# Minibinder substitutions against a NifB/NifX-related protein

The target is a nitrogenase molybdenum-iron cofactor biosynthesis protein, NifB/NifX-related, from Geobacteraceae.

Target sequence: MEIRVAVASSNGATVNEHFGRAKNFTIYRLVEEIWQHVEERPNLPPCNGHCHSDALLEQTATLLRDCQGVIVNQIGPGAMDTLLYRNILPFALSGSIEDALATVRDSKLFRVRNKIG

Starting binder sequence: SRAREFIRRLAEFLDGGGYSSFTESMFYFAEVGSAEEIRSLRELLEKYRHNPRALRRMVFLFKYMEQVADEENLEELREIKREFERALEEAERQ

Modelled complex:
Amino acid sequence: MEIRVAVASSNGATVNEHFGRAKNFTIYRLVEEIWQHVEERPNLPPCNGHCHSDALLEQTATLLRDCQGVIVNQIGPGAMDTLLYRNILPFALSGSIEDALATVRDSKLFRVRNKIG
Amino acid sequence: SRAREFIRRLAEFLDGGGYSSFTESMFYFAEVGSAEEIRSLRELLEKYRHNPRALRRMVFLFKYMEQVADEENLEELREIKREFERALEEAERQ
Repeated sequence: MEIRVAVASSNGATVNEHFGRAKNFTIYRLVEEIWQHVEERPNLPPCNGHCHSDALLEQTATLLRDCQGVIVNQIGPGAMDTLLYRNILPFALSGSIEDALATVRDSKLFRVRNKIG
Repeated sequence: SRAREFIRRLAEFLDGGGYSSFTESMFYFAEVGSAEEIRSLRELLEKYRHNPRALRRMVFLFKYMEQVADEENLEELREIKREFERALEEAERQ
């Protein structure tokens, strides 16, 4: 199975967006230890200040349904539960996108177990 | 100890802690490799036995803990997972 991870960023360089305010997700796939850019996916943010829309949360989760993880700067507990129910693992990280992707790659959380180990 | 720190971070997540305590717990999952850490998970079961939200979160996390745990500890980890699943079923009936 191909490992895909979405990144919320407003500037294309750093992990700087709250999940609930993200207007775009950049999709990466992992091929032989190297992250490859796949595409940009526009998004209607599920949180708009004082408004929390369950329908928009589900739309965002559906938008990311082929991803095993999502990297954001911040995420609220309701959105976290929605993603976990969908088997999409949220990572709250900061810094460069390259560093965040490397952290997720090196975590072992998406790798098949070593059969001998 | 790593086992006490692991359990402490999981408890913060299970108490409804937000995004930062969850992310930190996920990285501690990558270090779940000892029998002591795995046996310590039963302390969380006793604390949260009547809290279906906490139990649901824990059941989701077992998928990831199984990916990182040492092979020799997988059977015990899965036994503890089944204990959590039974507790969740009971808590949801109440």

Every structure and effect here is computed, and none is measured in the lab.

## 1. Positions 60 and 68

Asparagine in place of the binder's Phe60 and proline in place of its Val68 bring a predicted gain in complex formation over the starting design. Asn60 only grazes the target's Leu84 and Tyr85, where the phenyl ring rested, but binder Leu61 now reaches Leu84. Pro68 largely gives up valine's contact with target Lys108 and Leu109. Proline may stiffen its loop, though neither substitution is tested alone. This mutant becomes the reference.

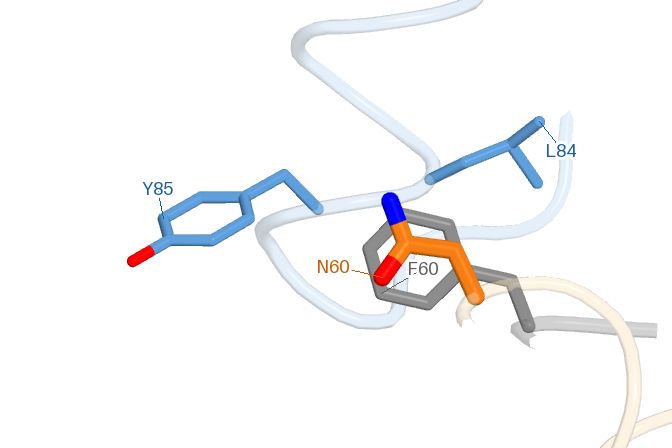
Asparagine in place of Phe60 near target Leu84 and Tyr85, with the old side chain gray, the new one orange and target residues blue. Throughout, dashed lines are the polar contacts of just the one model drawn; some don't hold up in repeat predictions, and the text doesn't count them.

## 2. Positions 51 and 64

With aspartate in place of Asn51 and phenylalanine in place of Tyr64, the binder's hold is expected to tighten. Position 51 makes no lasting target contact either way. Tyr64 lies against target Leu89, while Phe64 also meets Asn87 and Ile88, perhaps because a ring without a hydroxyl settles more easily into this largely nonpolar site. Both substitutions carry forward.

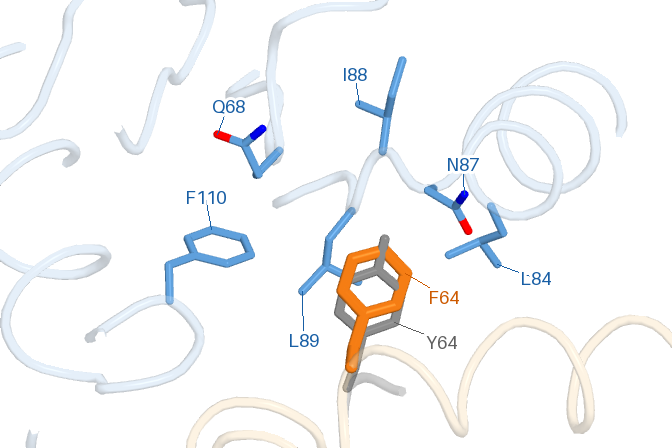
Phenylalanine in place of Tyr64, near target Leu84, Asn87, Ile88 and Leu89.

## 3. Positions 20 and 27

As a result of arginine in place of Ser20 and leucine in place of Phe27, predicted affinity rises. Unlike serine, the long Arg20 reaches the target, hydrogen bonding to the backbone of Asn73 and Ala92. Leu27 keeps target Thr103 but drops the ring's contacts with Phe91, Ser107 and Leu109. Binder Tyr19 also trades target Pro77 for Gln74 and Ala92. The added contacts may outweigh the lost ones, and this is the new reference.

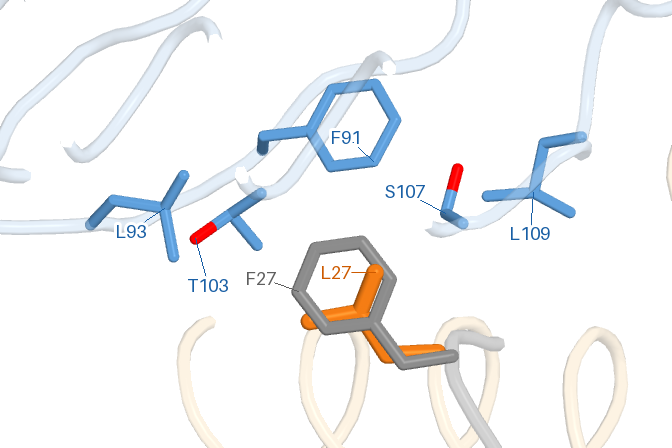
Leucine in place of Phe27, beside target Phe91, Thr103, Ser107 and Leu109.

## 4. Positions 35, 67 and 69

Glutamate in place of Ala35, alanine in place of Gln67 and isoleucine in place of Ala69 give a gain in modelled binding. Position 35 stays clear of the target. The backbone at 67 keeps its hydrogen bond to target Arg113 and adds Arg111, while the backbone at 69 goes from brushing Arg113 to bonding with it. These side chains may therefore act by positioning the main chain. All three join the reference.

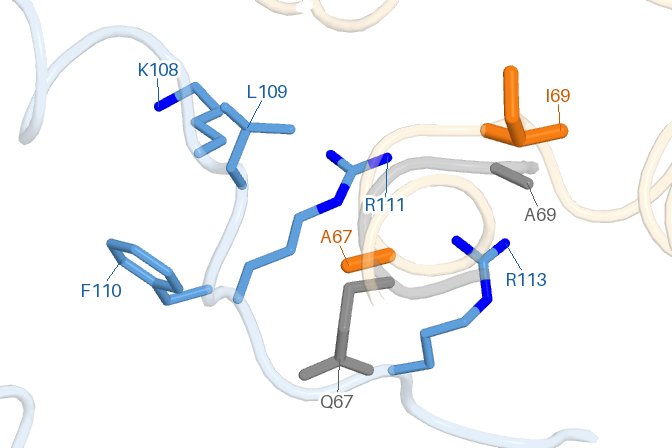
Alanine in place of Gln67 and isoleucine in place of Ala69, near target Leu109, Arg111 and Arg113.

## 5. Positions 22 and 57

With tyrosine in place of both Phe22 and Arg57, the predicted hold loosens sharply, and no reliable complex emerges. In the reference, Phe22 sits among the target's Met80, Leu84, Leu89 and Pro90, a greasy patch likely to disfavor a hydroxyl. Arg57 forms a salt bridge with target Asp81, which tyrosine cannot replace. Either substitution could be responsible, and neither is kept.

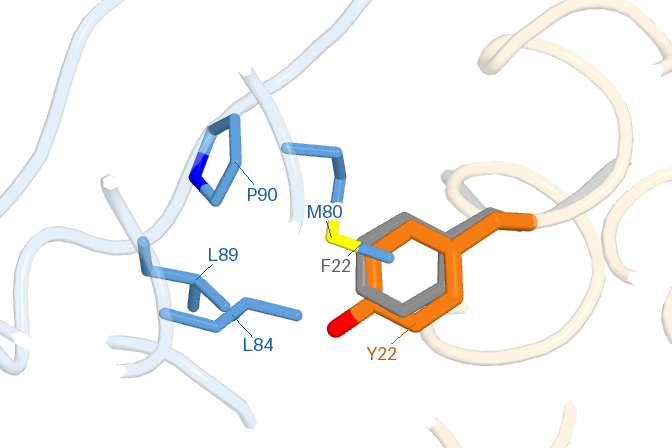
Tyrosine in place of Phe22, with target Met80, Leu84, Leu89 and Pro90.

## 6. Positions 20, 53 and 67

Leucine in place of Arg20, glycine in place of Arg53 and serine in place of Ala67 cost a great deal of computed affinity. Both binder arginines have only glancing contacts in this reference, Arg20 with target Ala92 and Ser94, and Arg53 with Asp81. The clearer difference is at Ser67, which loses the backbone bonds to target Arg111 and Arg113. Glycine may also weaken its helix. The reference stands.

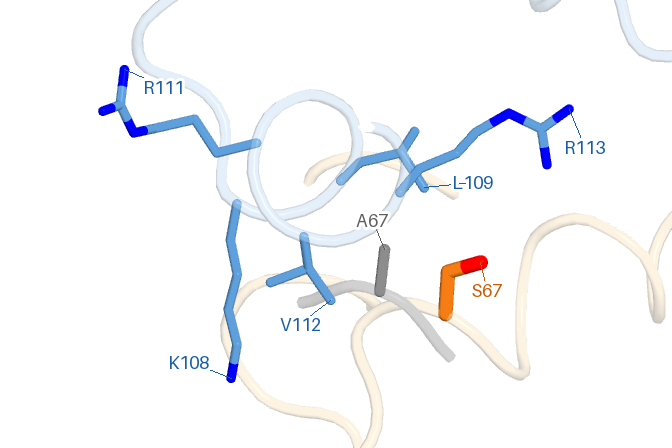
Serine in place of Ala67, near target Arg111, Val112 and Arg113.

## 7. Positions 20, 69 and 71

For leucine in place of both Arg20 and Ile69, with tryptophan in place of Glu71, the prediction is a large loss. The binder cannot be placed with confidence. In the reference, target Arg113 is held by the Ile69 backbone and a salt bridge from Glu71. Removing that negative charge is a plausible cause, although the leucines may contribute. The mutant is dropped.

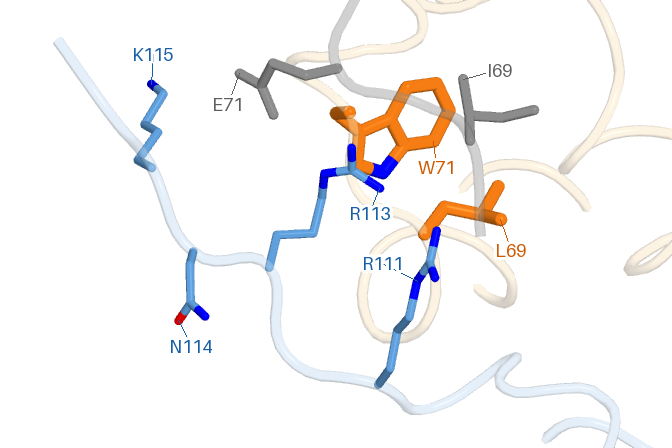
Tryptophan in place of Glu71 and leucine in place of Ile69, laid onto the earlier design's pose near target Arg111 and Arg113.

## 8. Positions 63 and 68

When arginine stands in place of Lys63 and tyrosine in place of Pro68, the expected grip is much weaker, and the binding mode is uncertain. Lys63 in the reference hydrogen bonds to target Asn87 and the Tyr85 backbone, while Pro68 rests on Leu109 and bonds to Arg111 through its backbone. Arginine retains the charge with a different geometry, and tyrosine may crowd or relax the loop. Neither carries forward.

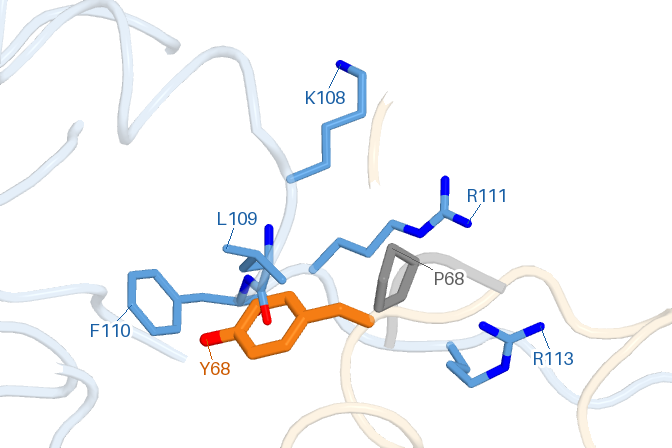
Tyrosine in place of Pro68, laid onto the earlier design's pose beside target Leu109, Arg111 and Arg113.

## 9. Positions 19, 68 and 70

As a result of methionine in place of Tyr19, aspartate in place of Pro68 and tyrosine in place of Asp70, predicted affinity falls steeply. No dependable arrangement is found. The mutant removes the ring that covers target Ile75 and puts a charge where proline meets the nonpolar Leu109, and either could be costly. Asp70 only skims target Arg113 in the reference, which is retained.

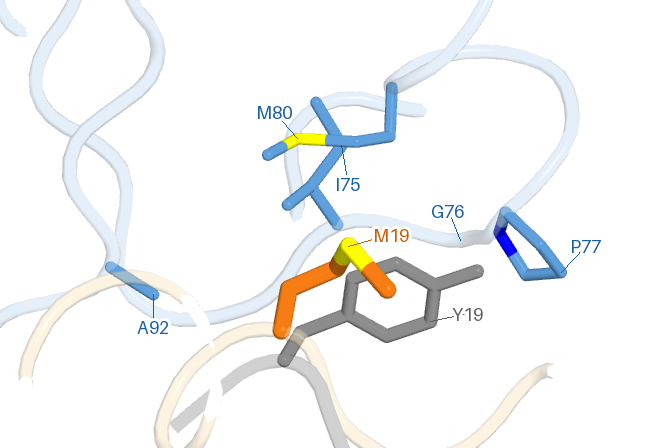
Methionine in place of Tyr19, near target Ile75, Pro77, Met80 and Ala92.

## 10. Positions 57, 67 and 70

Tyrosine in place of Arg57, leucine in place of Ala67 and asparagine in place of Asp70 mean a large loss in modelled complex formation. The binder shifts, and Tyr57 and Asn70 lack steady target contacts. The salt bridge to target Asp81 disappears, as do the backbone bonds from 67 to Arg111 and Arg113. Binder Phe13 and Leu61 also leave target Leu84, suggesting that losing polar anchors unsettles the hydrophobic center. Nothing is kept.

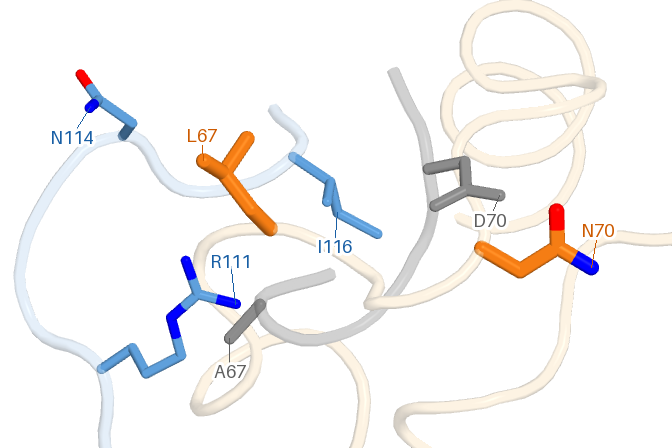
Leucine in place of Ala67 and asparagine in place of Asp70, with the old binder laid onto the new pose near target Arg111, Asn114 and Ile116.

## 11. Positions 64 and 69

With tryptophan in place of Phe64 and valine in place of Ile69, the predicted hold stays about the same. Trp64 keeps target Leu84, Asn87 and Leu89 and exchanges Ile88 for Phe110, so the site seems to accept a larger ring. Val69, branched like isoleucine, preserves the backbone bond to target Arg113. The reference is unchanged.

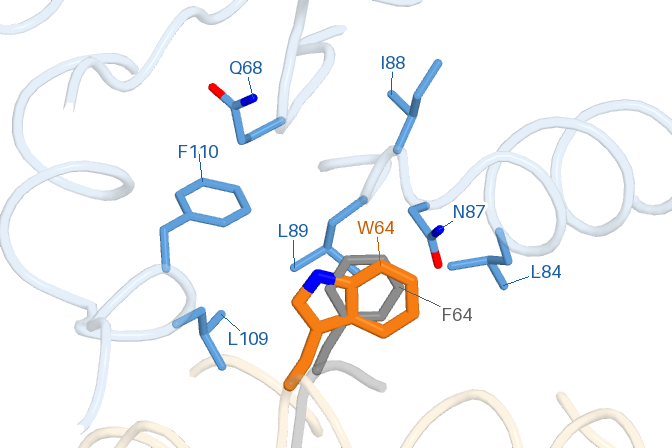
Tryptophan in place of Phe64, among target Leu84, Asn87, Ile88, Leu89 and Phe110.

## 12. Positions 8, 25 and 47

Glutamate in place of Arg8, alanine in place of Ser25 and arginine in place of Lys47 raise computed affinity. None of these positions has a lasting target contact before or after. Elsewhere, binder Met26 gains target Leu109 and binder Thr23 loses Leu93. Alanine may stabilize its helix, but the contacts do not explain the result. This mutant becomes the reference.

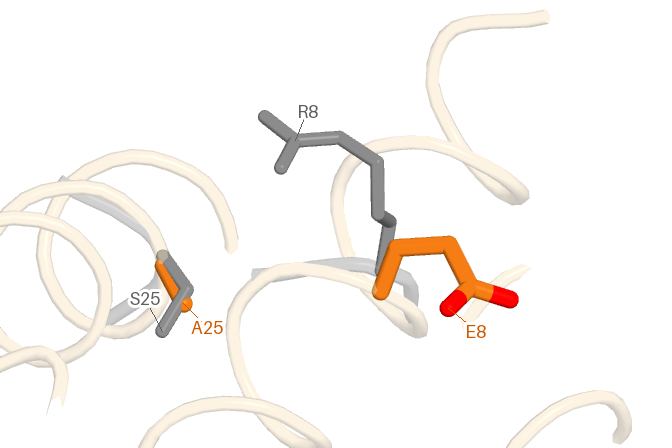
Glutamate in place of Arg8 and alanine in place of Ser25, with no target residue close enough to draw.

## 13. Positions 66 and 67

Valine in place of both Glu66 and Ala67 brings a large predicted loss. Val66 gives up the backbone bond to target Arg113 and meets Leu109 and Lys115 instead. Val67 brushes Asn114, whereas alanine lies lightly along Lys108 to Arg113. New contacts form with target Ile116, but binder Phe22, Met26 and Leu27 lose Pro90, Leu109 and Phe91, respectively. Adjacent valines, which favor helices poorly, may distort this helix end. The reference stays.

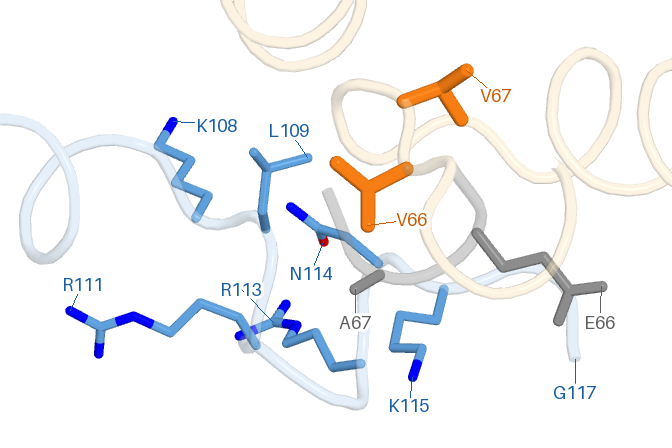
Valine in place of Glu66 and Ala67, near target Leu109, Arg113, Asn114 and Lys115.

## 14. Positions 64, 67 and 68

With tryptophan in place of Phe64, glutamine in place of Ala67 and valine in place of Pro68, the hold is expected to loosen greatly. Trp64 keeps target Leu89 and reaches Leu109 but leaves Leu84, Asn87 and Ile88. Gln67 makes a backbone bond to target Arg113, and Val68 retains Leu109, which binder Met26 loses. Tryptophan is tolerated in mutant 11, so restoring the starting residues at 67 and 68 may change how it sits. The mutant is set aside.

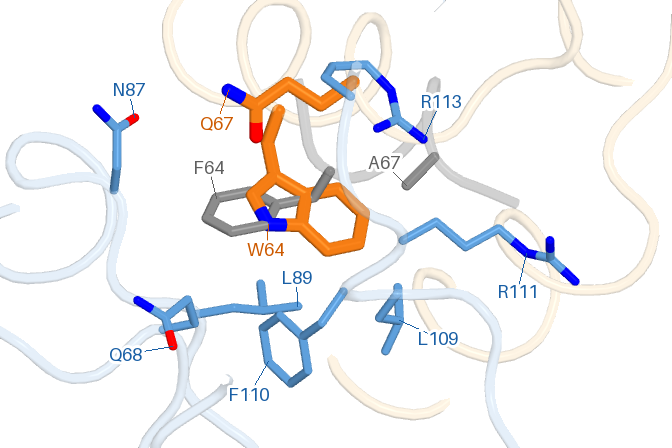
Tryptophan in place of Phe64 and glutamine in place of Ala67, near target Asn87, Leu89, Leu109 and Arg113.

## 15. Positions 16, 61 and 64

As a result of alanine in place of Gly16, phenylalanine in place of Leu61 and alanine in place of Phe64, much of the predicted affinity is lost. Ala16 loses a faint contact with target Pro77, Phe61 leaves Leu84, and Ala64 only grazes the site that the ring fills in the reference. The binder moves, separating its Phe13 from target Leu84 and its Arg20 from Asn73. Poorer hydrophobic filling is a likely cause. The reference stands.

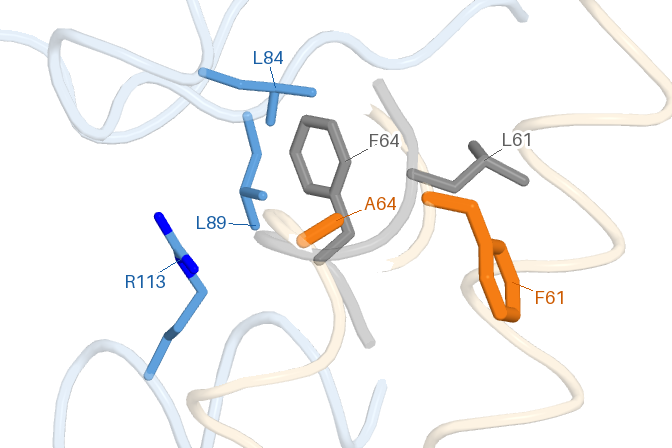
Alanine in place of Phe64 and phenylalanine in place of Leu61, with the old binder laid onto the new pose near target Leu84, Leu89 and Arg113.

## 16. Positions 22 and 67

Arginine in place of Phe22 and glutamate in place of Ala67 cause a large loss in modelled binding, leaving no trustworthy pose. Arginine would bring a charge into the target's Met80, Leu84, Leu89 and Pro90 patch. Together with mutant 5, this suggests that the patch disfavors polar groups, though neither mutant isolates position 22. Glu67 replaces a residue with only light contacts, and its share is unclear. Neither is kept.

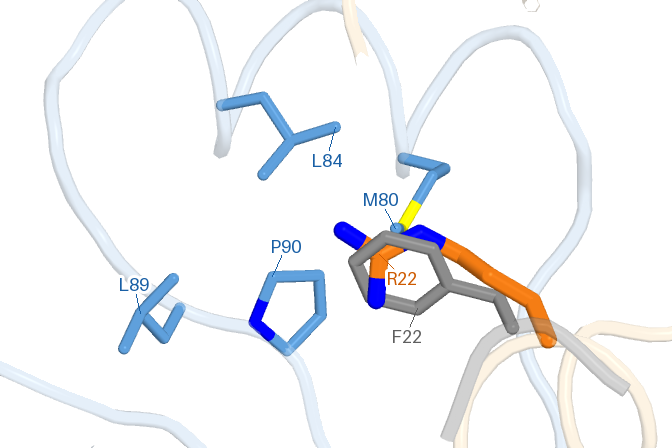
Arginine in place of Phe22, with target Met80, Leu84, Leu89 and Pro90.

## What the predictions favor

The best design is mutant 12, which also carries the substitutions of mutants 1 to 4. Its modelled interface is confident, and it is predicted to bind far better than the starting design.

Final binder sequence: SRAREFIERLAEFLDGGGYRSFTEAMLYFAEVGSEEEIRSLRELLERYRHDPRALRRMVNLFKFMEAPIDEENLEELREIKREFERALEEAERQ

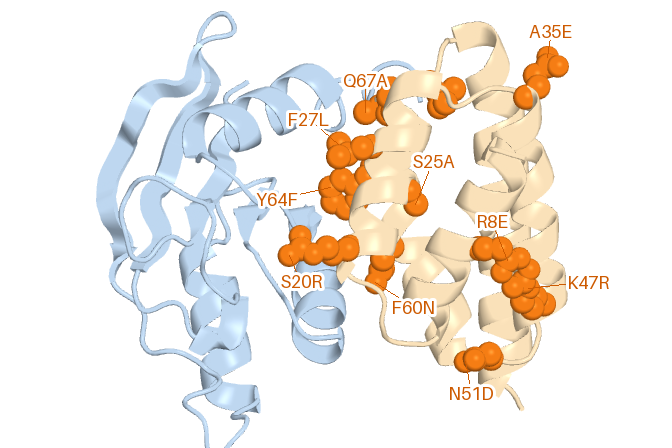
The whole final complex, with the target pale blue, the binder pale orange and side chains that differ from the start as orange spheres.

The predictions favor a hydrophobic center over the target's Met80, Leu84, Leu89 and Pro90, supplied by binder Phe13, Phe22, Leu61 and an aromatic ring at 64, where phenylalanine suffices. Around it, binder Tyr19 covers target Ile75, Leu27 meets Phe91 and Thr103, and Met26, Ala30 and Pro68 meet Leu109. Large rings appear unnecessary at 27 and 60.

At the rim, the favored polar pairs are binder Arg57 with target Asp81, Lys63 with Asn87, Arg20 with Asn73, and Thr23 with the Ala92 backbone. Target Arg113 takes a salt bridge from binder Glu71 and backbone bonds from 66 and 69, alongside alanine at 67, proline at 68 and isoleucine or valine at 69.

The predictions argue against polar groups at 22, a small residue at 64, loss of charge at 57 or 71, and replacing Ala67 or Pro68. Each of these appears only alongside other substitutions, so its individual cost remains an inference.